Nanobody variants against the UPF0235 protein PsAD26_00092

An arginine on a strand of the target, the UPF0235 protein PsAD26_00092 from Pseudovibrio, serves the starting nanobody in two ways: its charge pairs with a binder aspartate, and its side chain supports a binder phenylalanine. All structures and binding outcomes here are computed, and none has been checked by experiment.

The target sequence is: MAEQERPWKLQADGILITVRLTPRSSKDQVEKIGEQSDSRPLVLARVRAVPEKGAANKAVANLFAKVLSVPKSSAEVIAGSTARIKTLRVYGEPQELQKRLEDHLS

The starting nanobody, a VHH of 122 residues, is: EVQLVESGGGLVQPGGSLTLSCAASGFTFDDYAMAWYRQAPGKKRELVAGIIGKDGLTYMDSVKGRFTISRDNAKNSVYLQMNSLRAEDTAVYYCAALEHFFGWSPGDMNYWGQGTLVTVSS

Numbering runs sequentially along each chain rather than by an antibody scheme. Each candidate is made from, and compared with, the best design so far, called the incumbent.

Is the Gly103→Met candidate predicted to bind less well than the incumbent? Yes, far less well. This CDR3 glycine only grazes target Lys9, and with methionine the binder has no reliable placement. The loop may need glycine's flexibility or lack room for a side chain.

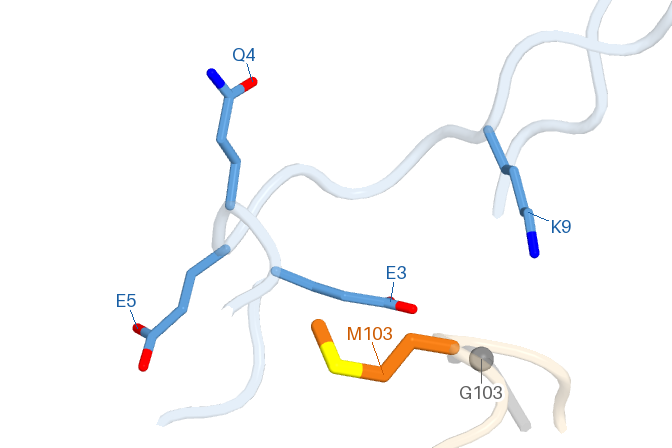
Gly103→Met, with the old residue in gray, the new in orange, and target Glu3, Gln4, Glu5 and Lys9 in blue. Only one of the repeated predictions is pictured each time, with dashes for its possible hydrogen bonds; some don't hold up in repeat predictions, and the text doesn't count them.

Does Phe102→Asp retain, exceed or fall short of the incumbent's predicted binding? It falls far short. The CDR3 phenylalanine rests against target Thr18, Gln36, Arg40 and Leu42, whereas the aspartate's contacts are uncertain. Even with an arginine nearby, a small charged group probably cannot replace the ring's broad packing surface.

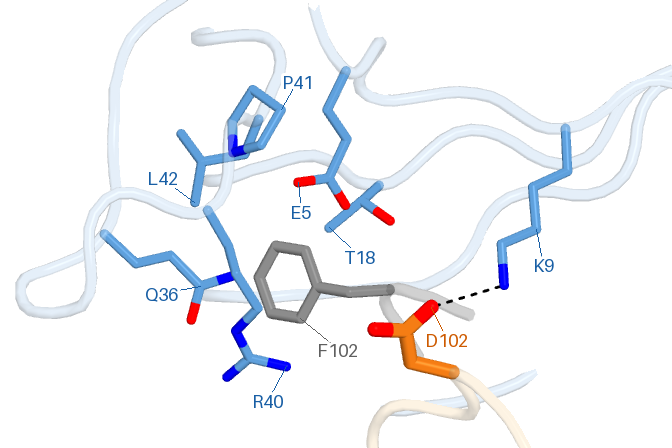
Phe102→Asp beside target Thr18, Gln36, Arg40 and Leu42.

Assume His100→Thr is introduced. Is binding predicted to drop? Yes, it is. The CDR3 histidine lies against target Ile85. Threonine is shorter and may not reach as far, though its modeled complex is too uncertain to confirm this.

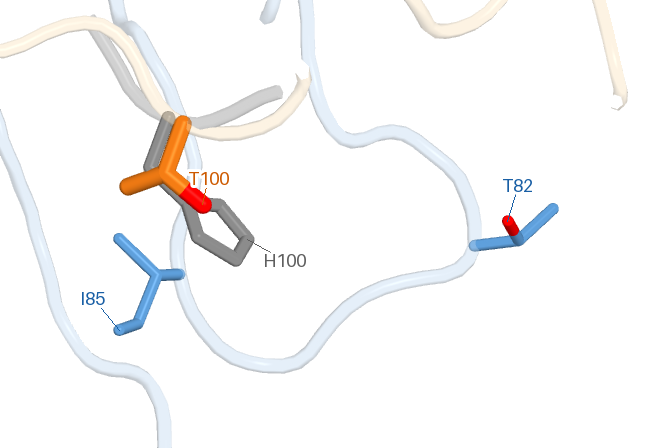
His100→Thr with target Thr82 and Ile85.

Does Ile52→Leu make a better predicted binder? No, a worse one. The CDR2 isoleucine makes hydrophobic contact with target Ile78, and the leucine candidate yields no dependable arrangement. Since the two side chains are isomers, the position of the branch plausibly matters.

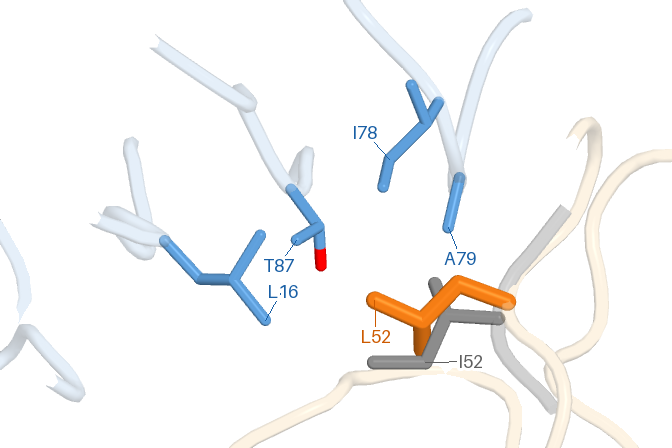
Ile52→Leu near target Leu16, Ile78, Ala79 and Thr87.

Is Phe102→Trp expected to bind less well than the incumbent? Yes, much less well. Phenylalanine's fit among target Thr18, Gln36, Arg40 and Leu42 gives way to an ill-defined complex. Being aromatic is evidently not enough, and the fused rings may be too bulky.

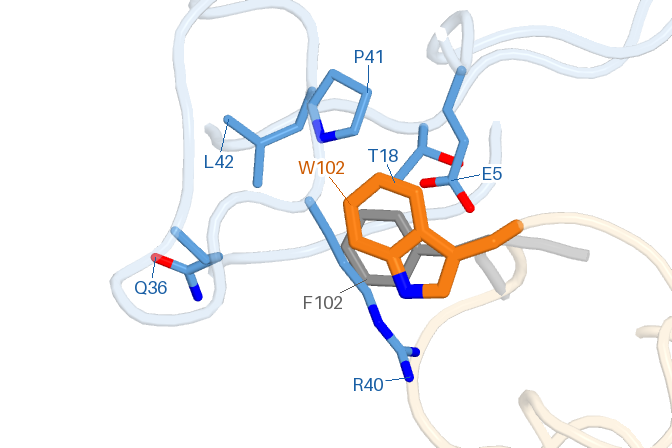
Phe102→Trp among target Thr18, Gln36, Arg40 and Leu42.

Does Phe102→Tyr match, exceed or fall short of the incumbent's computed binding? It exceeds it and becomes the incumbent. The ring still meets target Thr18 and Arg40, but now leans on Pro41 in place of Gln36 and Leu42. Its hydroxyl hydrogen-bonds to the Pro41 backbone, and its own backbone bonds to target Lys9. Adding a polar anchor while keeping the ring probably explains the gain. In CDR1, binder Asp31 also picks up contact with target Gly80 and bonds to the Ser81 and Thr82 backbone.

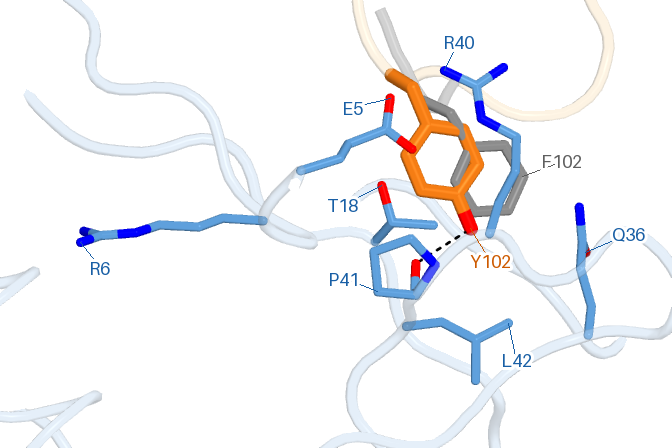
Phe102→Tyr with target Thr18, Gln36, Arg40, Pro41 and Leu42.

Suppose Asp31→Val is made. Is binding predicted to drop? Yes, steeply. In the incumbent, the aspartate nestles against the target loop of Gly80, Ser81 and Thr82, hydrogen-bonding to both backbone and hydroxyls. Valine, whose side chain cannot make such bonds, merely brushes Thr82. Binder Tyr102 gains contact with target Glu5, but binder Asp108 also approaches that like charge. The lost polar network is the likeliest cause.

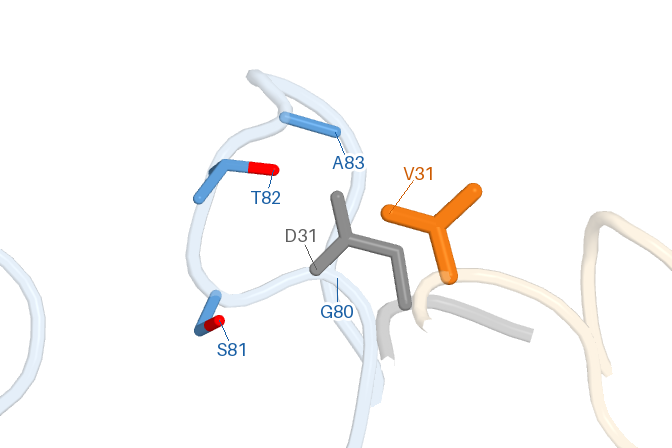
Asp31→Val beside target Gly80, Ser81, Thr82 and Ala83.

Does Gly56→Arg improve predicted binding? No, it makes it far worse. This CDR2 glycine sits at the edge of contact with target Arg89. The arginine candidate cannot be placed with confidence, but repulsion between the positive charges is a reasonable guess.

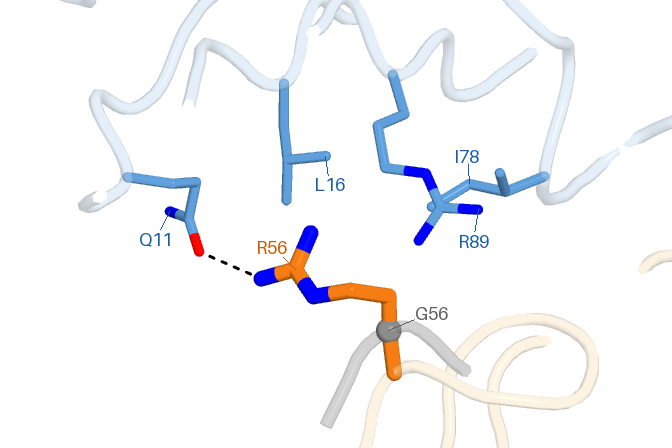
Gly56→Arg near target Gln11, Leu16, Ile78 and Arg89.

Is Gly56→Tyr predicted to bind less well than the incumbent? No, it is predicted to bind better, and it is carried forward alongside Tyr102. Where glycine hardly reaches target Arg89, tyrosine covers Leu16, Ile78 and Arg89 and hydrogen-bonds to Gln11. Binder Phe101 also gains contact with target Lys9. These additions apparently outweigh losing binder Asp55's salt bridge to Arg89 and binder Asp31's bond to the target Thr82 backbone.

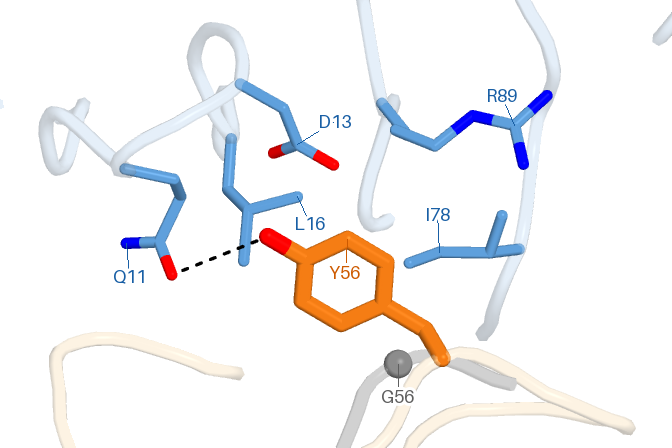
Gly56→Tyr with target Gln11, Asp13, Leu16, Ile78 and Arg89.

Does Thr28→Ser retain, exceed or fall short of the incumbent's modeled binding? It roughly retains it, and the incumbent stays. The CDR1 threonine only skims target Thr82, and serine makes no consistent contact, so the missing methyl group seems to matter little.

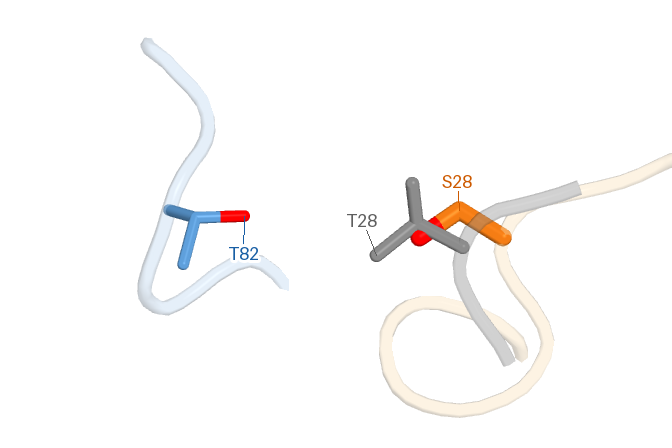
Thr28→Ser near target Thr82.

Assume Phe101→Ile is introduced. Is binding expected to fall? Yes, sharply. This CDR3 phenylalanine presses against target Lys9 and Leu16 while its backbone hydrogen-bonds to Thr18. Isoleucine leaves the binding geometry unresolved, which suggests that hydrophobicity cannot stand in for the ring's reach and flat shape.

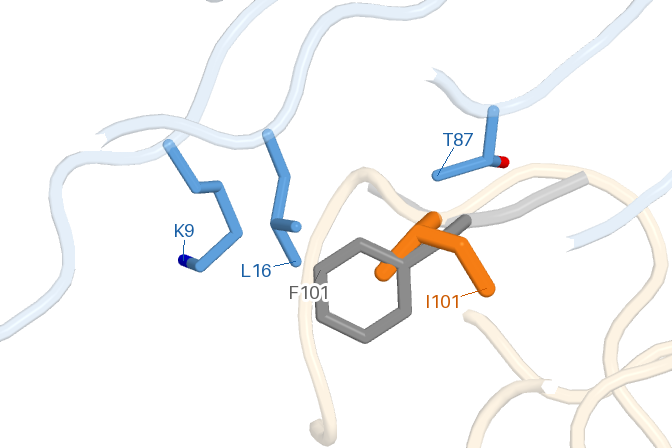
Phe101→Ile beside target Lys9, Leu16 and Thr87.

Does Phe101→Val make a better predicted binder? No, a far worse one. No trustworthy complex emerges to replace the ring's contacts with target Lys9 and Leu16. Valine branches near the backbone like isoleucine and is smaller still, so it probably shares the same shortcoming.

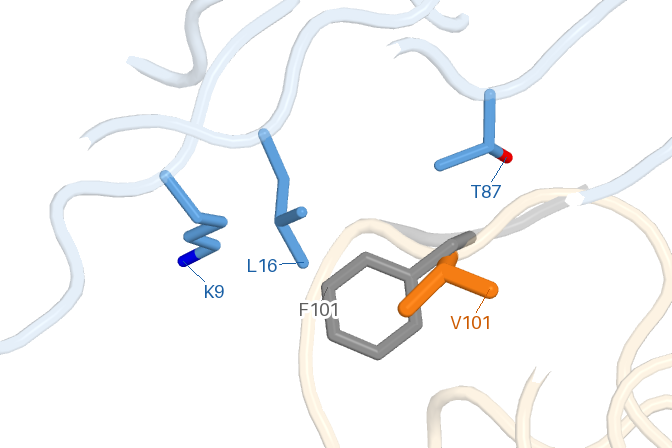
Phe101→Val with target Lys9, Leu16 and Thr87.

Is Tyr56→Asp computed to bind less well than the incumbent? Yes, by a wide margin. Aspartate keeps contact with target Ile78 and forms a salt bridge with Arg89, but gives up tyrosine's Gln11 bond and Leu16 packing. Binder His100 gains a bond to target Gln36, while binder Phe101 parts from target Lys9. Covering this patch seems to be worth more than matching its charge.

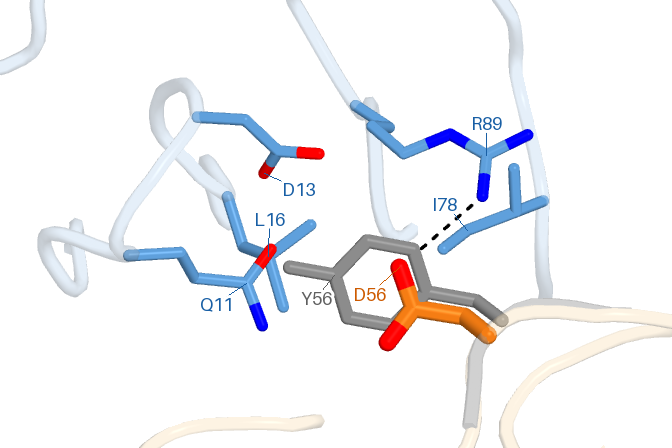
Tyr56→Asp among target Gln11, Leu16, Ile78 and Arg89.

Does Asp30→Glu retain, exceed or fall short of the incumbent's predicted binding? It exceeds it and joins both tyrosines in the new incumbent. The CDR1 aspartate has no lasting contact, and the longer glutamate only just reaches target Ser81 and Thr82. Its binder neighbor Asp31, however, gains packing against target Thr82, a bond to that residue's backbone and a backbone-to-backbone bond with Gly80. The benefit may therefore be indirect, although these contacts also appear in an earlier model and do not fully explain it.

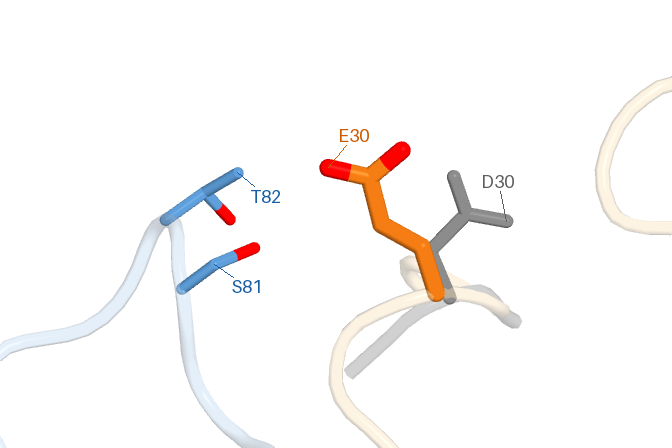
Asp30→Glu near target Ser81 and Thr82.

Suppose Phe101→Val is made in this new incumbent. Is binding predicted to drop? Yes, again severely. Phenylalanine sits against target Lys9, Leu16 and Thr87, with its backbone bonded to Thr18. Valine makes only glancing contact with Leu16, Thr18 and Thr87, consistent with a side chain too short for the space. New contact between binder Tyr102 and target Glu5 does not compensate.

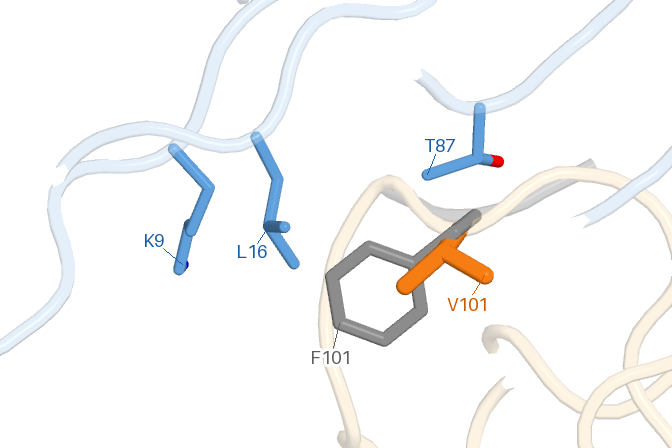
Phe101→Val beside target Lys9, Leu16 and Thr87.

Does Tyr102→Gly make a better binder in the predictions? No, a much worse one. Tyrosine here lies against target Thr18, Arg40 and Pro41, bonds to Gln36 and the Pro41 backbone, and holds Lys9 through its own backbone. With glycine the binder's position is uncertain, presumably because the side-chain contacts vanish and the loop loosens.

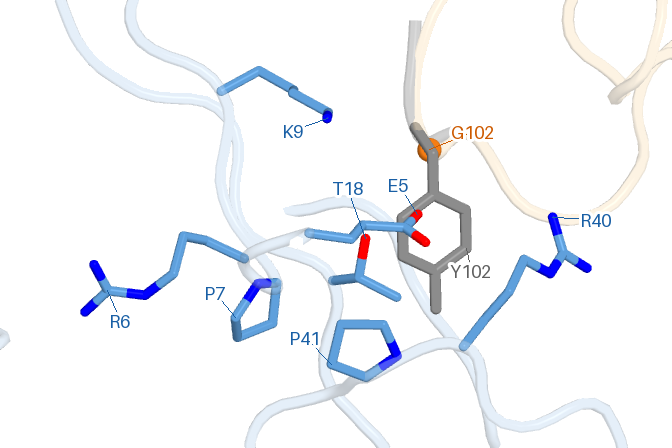
Tyr102→Gly with target Lys9, Thr18, Arg40 and Pro41.

Is Tyr102→Phe expected to bind less well than the incumbent? Yes, far less well. The ring still meets target Thr18 and Arg40, but the Pro41 packing and the bonds to Lys9, Gln36 and Pro41 disappear. Farther away, binder Asp31 loses bonds to the backbone of target Gly80 and Thr82, and binder Gly53 loses its backbone pairing with target Ile78. Only a hydroxyl is removed, so that group may help seat the whole binder.

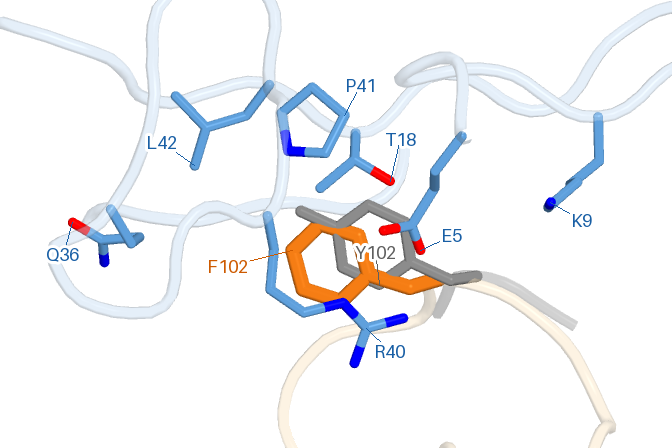
Tyr102→Phe among target Lys9, Thr18, Gln36, Arg40 and Pro41.

The best design of the series is Asp30→Glu/Gly56→Tyr/Phe102→Tyr, which has a confidently modeled interface and is predicted to bind far better than the start.

Its sequence is: EVQLVESGGGLVQPGGSLTLSCAASGFTFEDYAMAWYRQAPGKKRELVAGIIGKDYLTYMDSVKGRFTISRDNAKNSVYLQMNSLRAEDTAVYYCAALEHFYGWSPGDMNYWGQGTLVTVSS

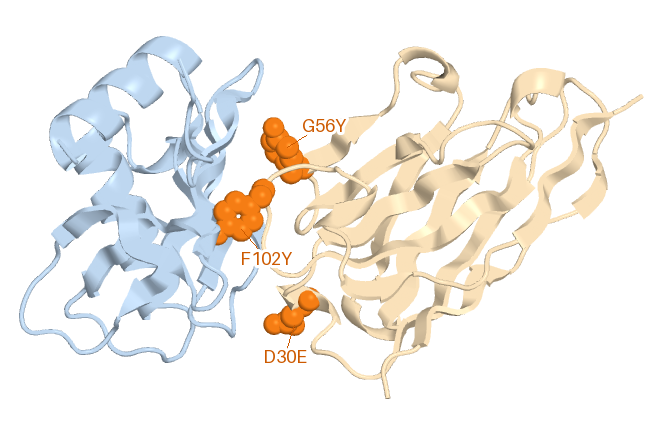
The whole final complex, with the target pale blue, the binder pale orange and the side chains of Asp30→Glu/Gly56→Tyr/Phe102→Tyr as orange spheres.

For this target, the predictions favor a run of rings in the binder's CDR3. Position 102 does best with tyrosine, whose ring lies on target Thr18 and Arg40 and whose hydroxyl reaches Gln36 and the Pro41 backbone. Position 101 prefers phenylalanine against target Lys9, Leu16 and Thr87, and position 100 prefers histidine to threonine beside target Ile85. Binder Asp108 pairs with target Arg40, though no substitution tests its worth.

In CDR2, they favor tyrosine at 56 across target Leu16, Ile78 and Arg89, with isoleucine at 52 and the Gly53 backbone also engaging target Ile78. In CDR1, they favor aspartate at 31 for hydrogen bonds to the target's Gly80 to Thr82 loop, with glutamate at 30, while position 28 accepts threonine or serine.

The same predictions argue against methionine at binder position 103, tryptophan or the loss of either ring or hydroxyl at 102, isoleucine or valine at 101, arginine or aspartate at 56, leucine at 52 and valine at 31.